# Antibody mutations against the Oenococcus oeni LpdD-like chaperone-like domain-containing protein

Target: MPEKTFKFTVAQSGYSLDMLVRQIGPDLLISVTGGTNPHIGVVTTLAPGLKTQTVRFLSPHEGFHKEDLITERIATKISPSLTRNCVITAGVHVNYITKKQIAAAGPMSDKLGEQLLLWLKSHPENTSKPIYKHPE

Starting antibody, numbered sequentially along each chain: VH: QVQLVQSGAEVKKPGASVKVSCKASGYTFTVNLLHWVRQAPGQGLEWMGEIPLNYDNRNYNEKFNTRVTMTRDTSTSTVYMELSSLRSEDTAVYYCVLYAVGESDPPRIYWGQGTTVTVSS VL: DIQLTQSPSFLSASVGDRVTITCSASTSSRSLEWYQQKPGKAPKLLIYTVDFLASGVPSRFSGSGSGTEFTLTISSLQPEDFATYYCHQFSLRHDTFGQGTKLEIK

Co-folded model of the target and the binder:
């Protein structure tokens, strides 16, 4: 059965960020997109006991390095006490982005991180062992 | 619209237990996390623990971990907080608090009306 | 556990004053809220996520802060602002309230 995907949206300064949250077994796959040309510009990884790592991809849509701000702010909010592997991607493009819009990325990421933290409190890591049913 | 309705006031003797209910209605959020917070007379707010409405995990404040139990009845949308081995220091107003998160809205926080529990010898 | 220490614990001020209340956290988090509580009533949310104003809250209230130090400011104190104020922070496994700041009008 496919894992359910949850969506959270924040909007500020004339653009929005969409965060999709998917469980993969005990682990998390999270993507943040926004603006007119969603993509994958950066990947941030978390694992218990390891330092957060960020890799940036080349993209013709990249204007500024704010995707790593987005993923890293979210990672910082959830990393305390997280026992799950987690991947967070971000790809945001806003045509002719303004300084006000760039400045909004941090606060918007903090809101997404808070929503994710509340989601995590309600969706504990999967500790269930596989269960095999007999045919009826 | 969301409503949280708590059970009525209780008077208990030291050593007894109390079970306070909180019935939640009108919620349709992606995240529904119910907290219990108490306030002794003239004192500040104290977080006791939390229970999601749709999942089996619980987190209790370590101060109460051996004395508090939170349960839910999904058929009636009611959450219970039971505090055992009551002491006079447990005299307080007990609030249920719902943290609710939807897809596009900021977190919404709803407070029950409070339940006064008095512990006296 | 998260520990929150508010300063001051008690404050007396006049209508029209600018009032500042601080909250010092034992750990850095931006999941910080401010509540107002009047006698006999449940707390009311003023500020969420450090600096966002809750719906229906007057613009004279503002929040700020970073790291472990956070501030609630009332830019021009009104008679209805007499109350006790609490900071609140949550993490994955624990929530904590500050001890409260009682604000009295002179």
């Amino acid at each position: 059965m496919p894992e359910k995907t949850f969506k959270f949206t924040v909007a500020q300064s004339g653009y929005s960020l969409d965060m999709l949250v998917r469980q993969i077994g005990p682990d998390l796959l999270i993507s943040v997109t926004g603006g007119t040309n969603p993509h994958i510009g950066v990947v941030t990884t978390l694992a218990p006991g390891l330092k957060t790592q960020t890799v940036r991809f080349l993209s013709p849509h990249e204007g500024f390095h704010k995707e790593d701000l987005i993923t890293e702010r979210i990672a910082t909010k959830i990393s305390p006490s997280l026992t799950r592997n987690c991947v967070i991607t971000a790809g945001v493009h806003v045509n002719y982005i303004t300084k006000k819009q760039i400045a909004a990325a941090g606060p918007m990421s903090d809101k997404l991180g808070e929503q994710l933290l509340l989601w995590l409190k309600s969706h504990p890591e999967n500790t269930s062992k596989p269960i095999y049913k007999h045919p009826e | 619209q969301v409503q949280l309705v708590q059970s009525g006031a209780e008077v208990k003797k030291p050593g007894a237990s109390v079970k306070v209910s909180c019935k939640a209605s009108g919620y349709t959020f992606t995240v529904n996390l119910l907290h219990w917070v108490r306030q002794a007379p003239g004192q500040g707010l104290e977080w006791m623990g939390e229970i999601p409405l749709n999942y089996d995990n619980r987190n209790y404040n370590e101060k109460f971990n051996t004395r508090v139990t939170m349960t839910r009845d999904t058929s009636t949308s009611t959450v219970y907080m039971e505090l055992s081995s009551l002491r006079s220091e447990d005299t307080a107003v007990y609030y249920c608090v719902l943290y609710a998160v939807g897809e596009s809205d900021p977190p919404r926080i709803y407070w029950g009306q409070g339940t006064t529990v008095t512990v006296s010898s | 556990d998260i520990q929150l220490t508010q300063s001051p614990s008690f404050l007396s001020a006049s209508v029209g004053d600018r009032v500042t209340i601080t909250c010092s956290a034992s750990t850095s988090s931006r999941s910080l809220e401010w509540y107002q509580q009047k006698p006999g009533k449940a707390p009311k949310l003023l500020i969420y996520t450090v600096d966002f104003l809750a719906s229906g809250v007057p613009s004279r209230f503002s929040g700020s802060g970073s790291g472990t130090e956070f501030t609630l400011t009332i830019s021009s104190l009104q008679p209805e602002d007499f109350a006790t104020y609490y900071c609140h922070q949550f993490s994955l496994r624990h929530d904590t309230f500050g001890q409260g700041t009682k604000l009295e009008i002179k």

All structures and outcomes here are a structural model's predictions, plausible but not measured.

## Step 1: VH L33Q/G102W

VH L33 rests against target K121, while VH G102 grazes target F8 and Q115. What happens when both mutate?

Result: A large predicted loss, with no reliable binding pose. Tryptophan may crowd the interface, or glutamine may support the lysine poorly.

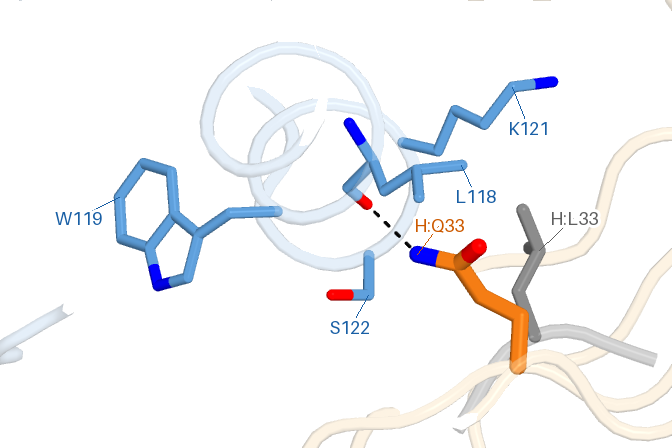
VH L33Q near target L118, W119, K121 and S122, with the old side chain gray, the new orange and the target blue. The close-ups each come from a single predicted structure, whose polar contacts are dashed; the discussion ignores those that don't recur across predictions.

## Step 2: VL S91G

VL S91 hydrogen-bonds to target K121 through its backbone. Does its side chain matter?

Result: The mutation is predicted to be tolerated, without gain, and is not kept. Glycine makes the same bond, suggesting that the backbone does the work.

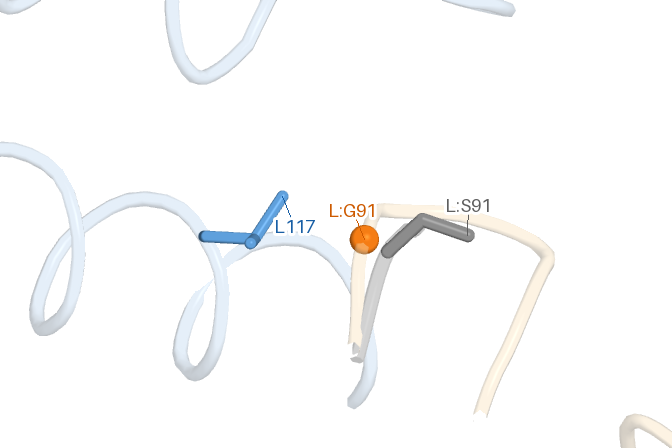
VL S91G beside target L117.

## Step 3: VL S31L/Y48L

VL S31 hydrogen-bonds to target K77, and framework residue VL Y48 lies against target K111. How do two leucines fare?

Result: The pair underperforms badly in silico, leaving the pose uncertain. Leucine offers neither lysine a polar partner, a possible cause, though neither mutation is isolated.

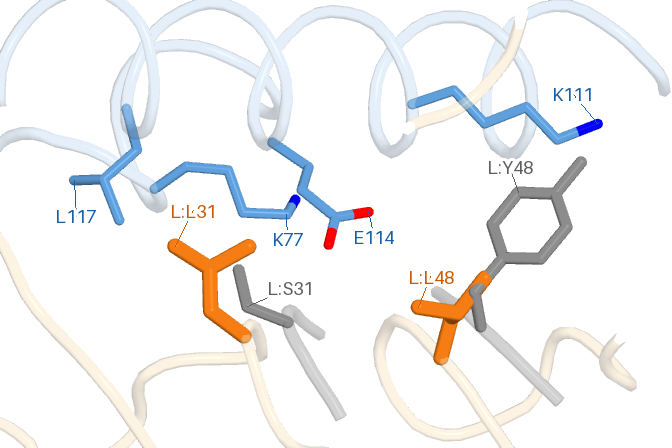
VL S31L/Y48L with target K77, K111, E114 and L117.

## Step 4: VL S31E/L92V

VL S31 bonds to target K77. VL L92 touches target S81, L117 and L120, and its backbone bonds to target K121. What do glutamate and valine bring?

Result: This design is predicted to bind more weakly. Valine keeps those contacts, and glutamate forms a salt bridge with target K77 but also meets target E114. Repulsion there, or valine's shorter reach, could be responsible.

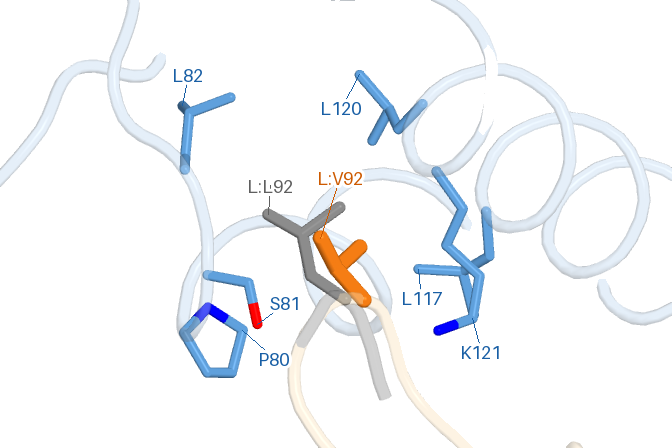
VL L92V among target S81, L117, L120 and K121.

## Step 5: VL F90L

VL F90 covers target E114, L117 and L118. Is its ring needed?

Result: The design performs level with the incumbent in silico and is set aside. Leucine only brushes the two target leucines, while VL L92 gains contact with target L82, perhaps compensating.

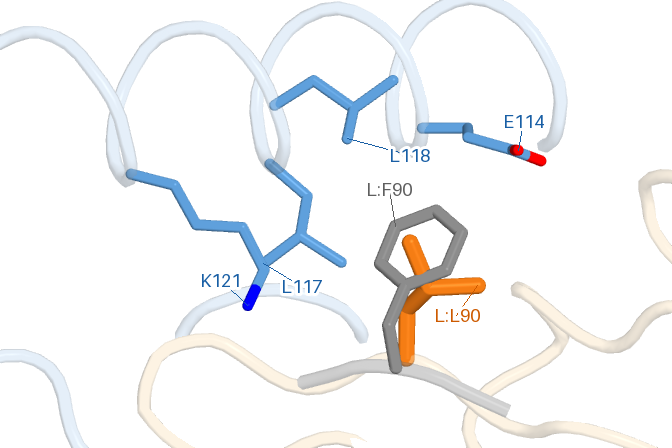
VL F90L facing target E114, L117, L118 and K121.

## Step 6: VH Y55R

VH Y55, in CDR-H2, lies along target S122, H123 and P124. How does arginine compare?

Result: A predicted gain makes this the incumbent. Arginine trades the ring's contacts for a hydrogen bond to the target S122 backbone. This helix end may suit a polar residue better than a bulky ring.

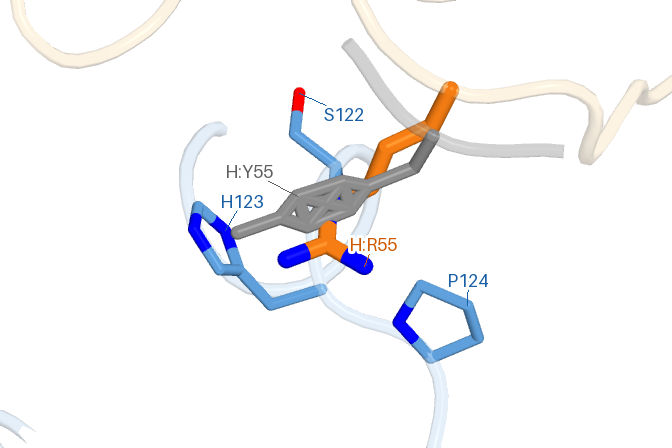
VH Y55R beside target S122, H123 and P124.

## Step 7: VH E50R and VL F90L

VH E50 forms a salt bridge with target K121, and VL F90 covers target E114, L117 and L118. What follows from changing both?

Result: The combination is predicted to be damaging. Arginine puts positive charge beside target K121, and leucine makes only faint contacts. Since VL F90L alone was tolerated, the charge reversal is the likelier cause.

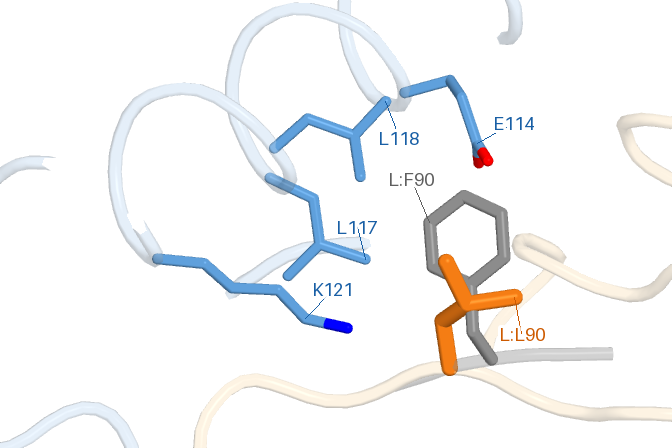
VL F90L near target E114, L117, L118 and K121.

## Step 8: VL S91R

VL S91 offers its backbone to target K121. What does a long, charged side chain do here?

Result: Predicted binding is essentially unchanged, and the incumbent stays. Arginine keeps the bond and reaches target P80, again suggesting that this side chain matters little.

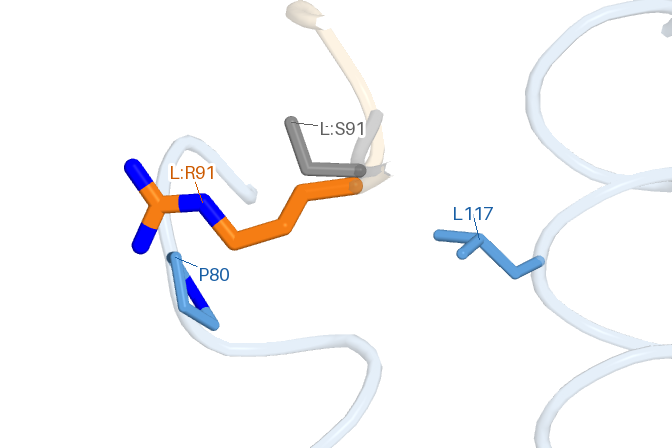
VL S91R with target P80 and L117.

## Step 9: VH E103G

VH E103, in CDR-H3, touches target K7 and pairs backbone to backbone with target T9. What if it becomes glycine?

Result: The mutation is predicted to be tolerated but is not adopted. The target K7 contact disappears while the backbone bond survives, so the main chain seems to be what this strand needs.

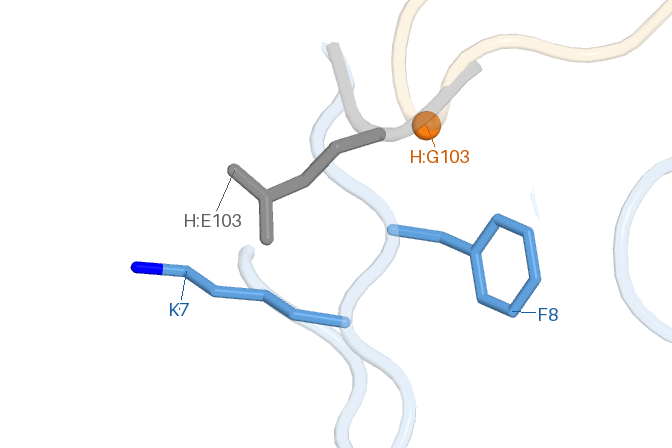
VH E103G beside target K7 and F8.

## Step 10: VL F52S/R93K

VL F52 leans on target Q12, P107 and K111, and VL R93 touches target S81. How do serine and lysine perform?

Result: The pair outperforms the incumbent in silico and replaces it. Serine hydrogen-bonds to target K111, while lysine still touches target S81. A small polar partner may suit target K111, but neither mutation is tested alone.

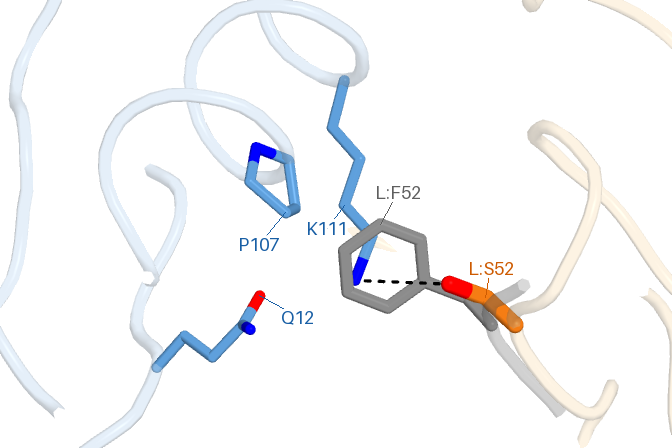
VL F52S near target Q12, P107 and K111.

## Step 11: VH R55T/G102E

VH R55 bonds to the target S122 backbone, and VH G102 skims target F8. What changes with threonine and glutamate?

Result: There is no clear predicted gain or loss, so neither is kept. Threonine just reaches target S122, and glutamate grazes target F8 and Q115. Arginine's bond appears dispensable, so step 6 may owe more to removing tyrosine.

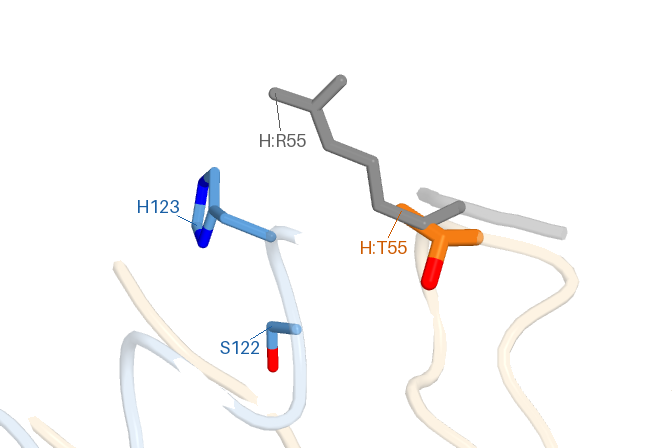
VH R55T beside target S122 and H123.

## Step 12: VH T30I/V31L

In CDR-H1, VH T30 meets target F6 and F8, and VH V31 meets target L118 and W119. What do larger hydrophobic residues do?

Result: Weaker binding is predicted. Isoleucine makes no lasting contact, and leucine keeps target W119 but exchanges target L118 for F8. The extra bulk may fit this patch poorly.

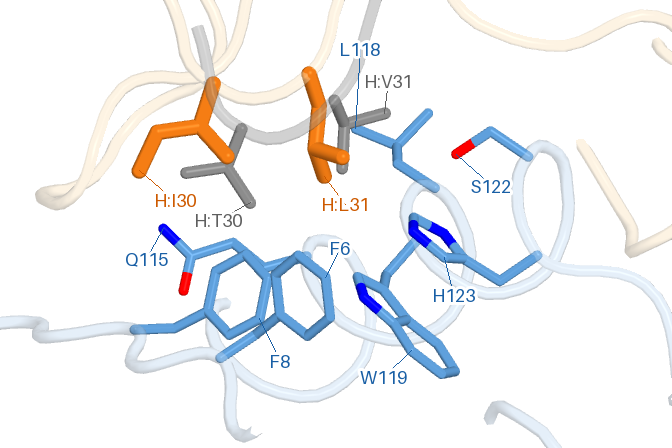
VH T30I/V31L near target F6, F8, L118 and W119.

## Step 13: VH P52N

VH P52 sits against target S122. How does asparagine fare?

Result: It underperforms in silico. Asparagine bonds to the target S122 backbone, but VH R55 shifts its bond to target P124, and VH N57 loses its bond to the target K121 backbone. Proline probably holds CDR-H2 in a useful shape.

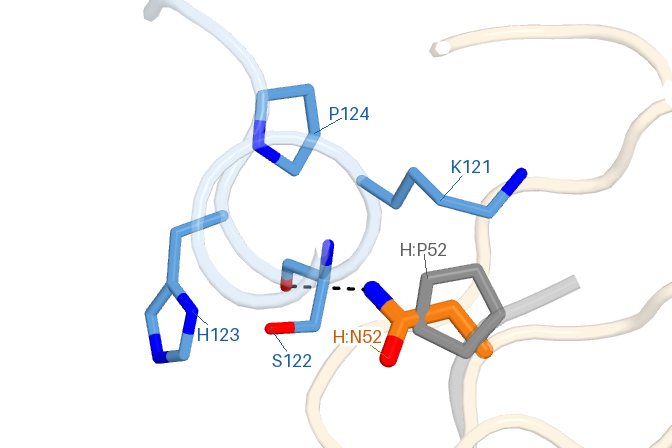
VH P52N with target K121, S122, H123 and P124.

## Step 14: VL L92N

VL L92 nestles among target S81, L117, L120 and K121, with a backbone bond to the last. What does a polar residue of similar size do?

Result: The mutation brings a predicted loss. Asparagine hydrogen-bonds to target S81 and still touches target L120, but loses target L117 and K121. This hollow appears to prefer a hydrophobic occupant.

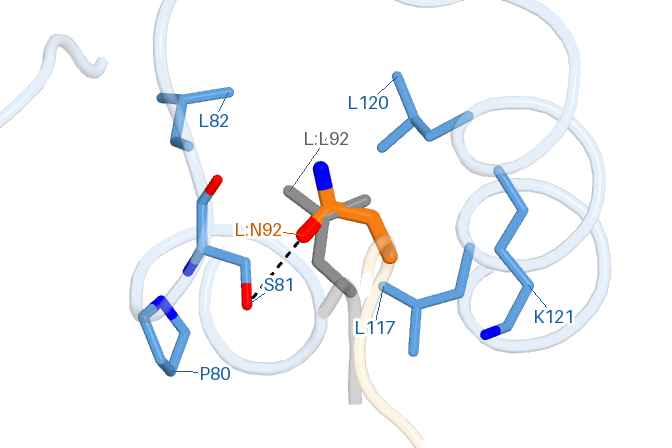
VL L92N among target S81, L117, L120 and K121.

## Step 15: VL R30S/S91G

VL R30 forms a salt bridge with target D110 and a backbone bond to target K77, and lies near target R73. VL S91 bonds to target K121. What happens when both shrink?

Result: The design is predicted to bind more tightly and becomes the incumbent. Both backbone bonds persist. Serine gives up the salt bridge but adds a bond to target K77 and removes the like charge near target R73. VL S91G was neutral earlier, so VL R30S probably drives the gain.

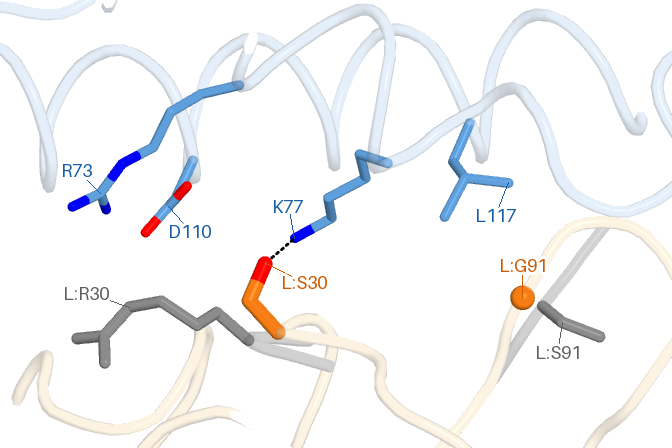
VL R30S/S91G with target R73, K77, D110 and L117.

## The resulting design

The best design carries VH Y55R and VL R30S/F52S/S91G/R93K, and far outperforms the start in silico.

Its sequence: VH: QVQLVQSGAEVKKPGASVKVSCKASGYTFTVNLLHWVRQAPGQGLEWMGEIPLNRDNRNYNEKFNTRVTMTRDTSTSTVYMELSSLRSEDTAVYYCVLYAVGESDPPRIYWGQGTTVTVSS VL: DIQLTQSPSFLSASVGDRVTITCSASTSSSSLEWYQQKPGKAPKLLIYTVDSLASGVPSRFSGSGSGTEFTLTISSLQPEDFATYYCHQFGLKHDTFGQGTKLEIK

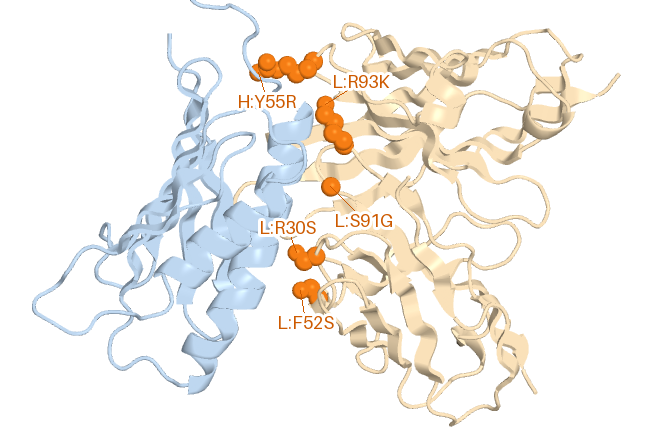
The final complex, with the target pale blue, the antibody pale orange and mutated side chains as orange spheres.

## What the target wants

The predictions favor surrounding target K121 with an acid at VH 50, leucine at VH 33, and backbone bonds from VL 91 and 92. They favor hydrophobic cover for target L117, L118 and L120, from VL L92, VH V101 and either phenylalanine or leucine at VL 90. Compact VH T30 and V31 suit the aromatic patch, and VH P52 suits the helix end.

Near target K77 and K111, the favored designs place serines at VL 30, 31 and 52. Side chains matter less at VL 91 and VH 103, which bond through their backbones.

The predictions argue against positive charge at VH 50, asparagine at VL 92 or VH 52, and, less certainly, bulk at VH 30, 31 or 102. A new hydrogen bond or salt bridge does not by itself ensure a predicted gain.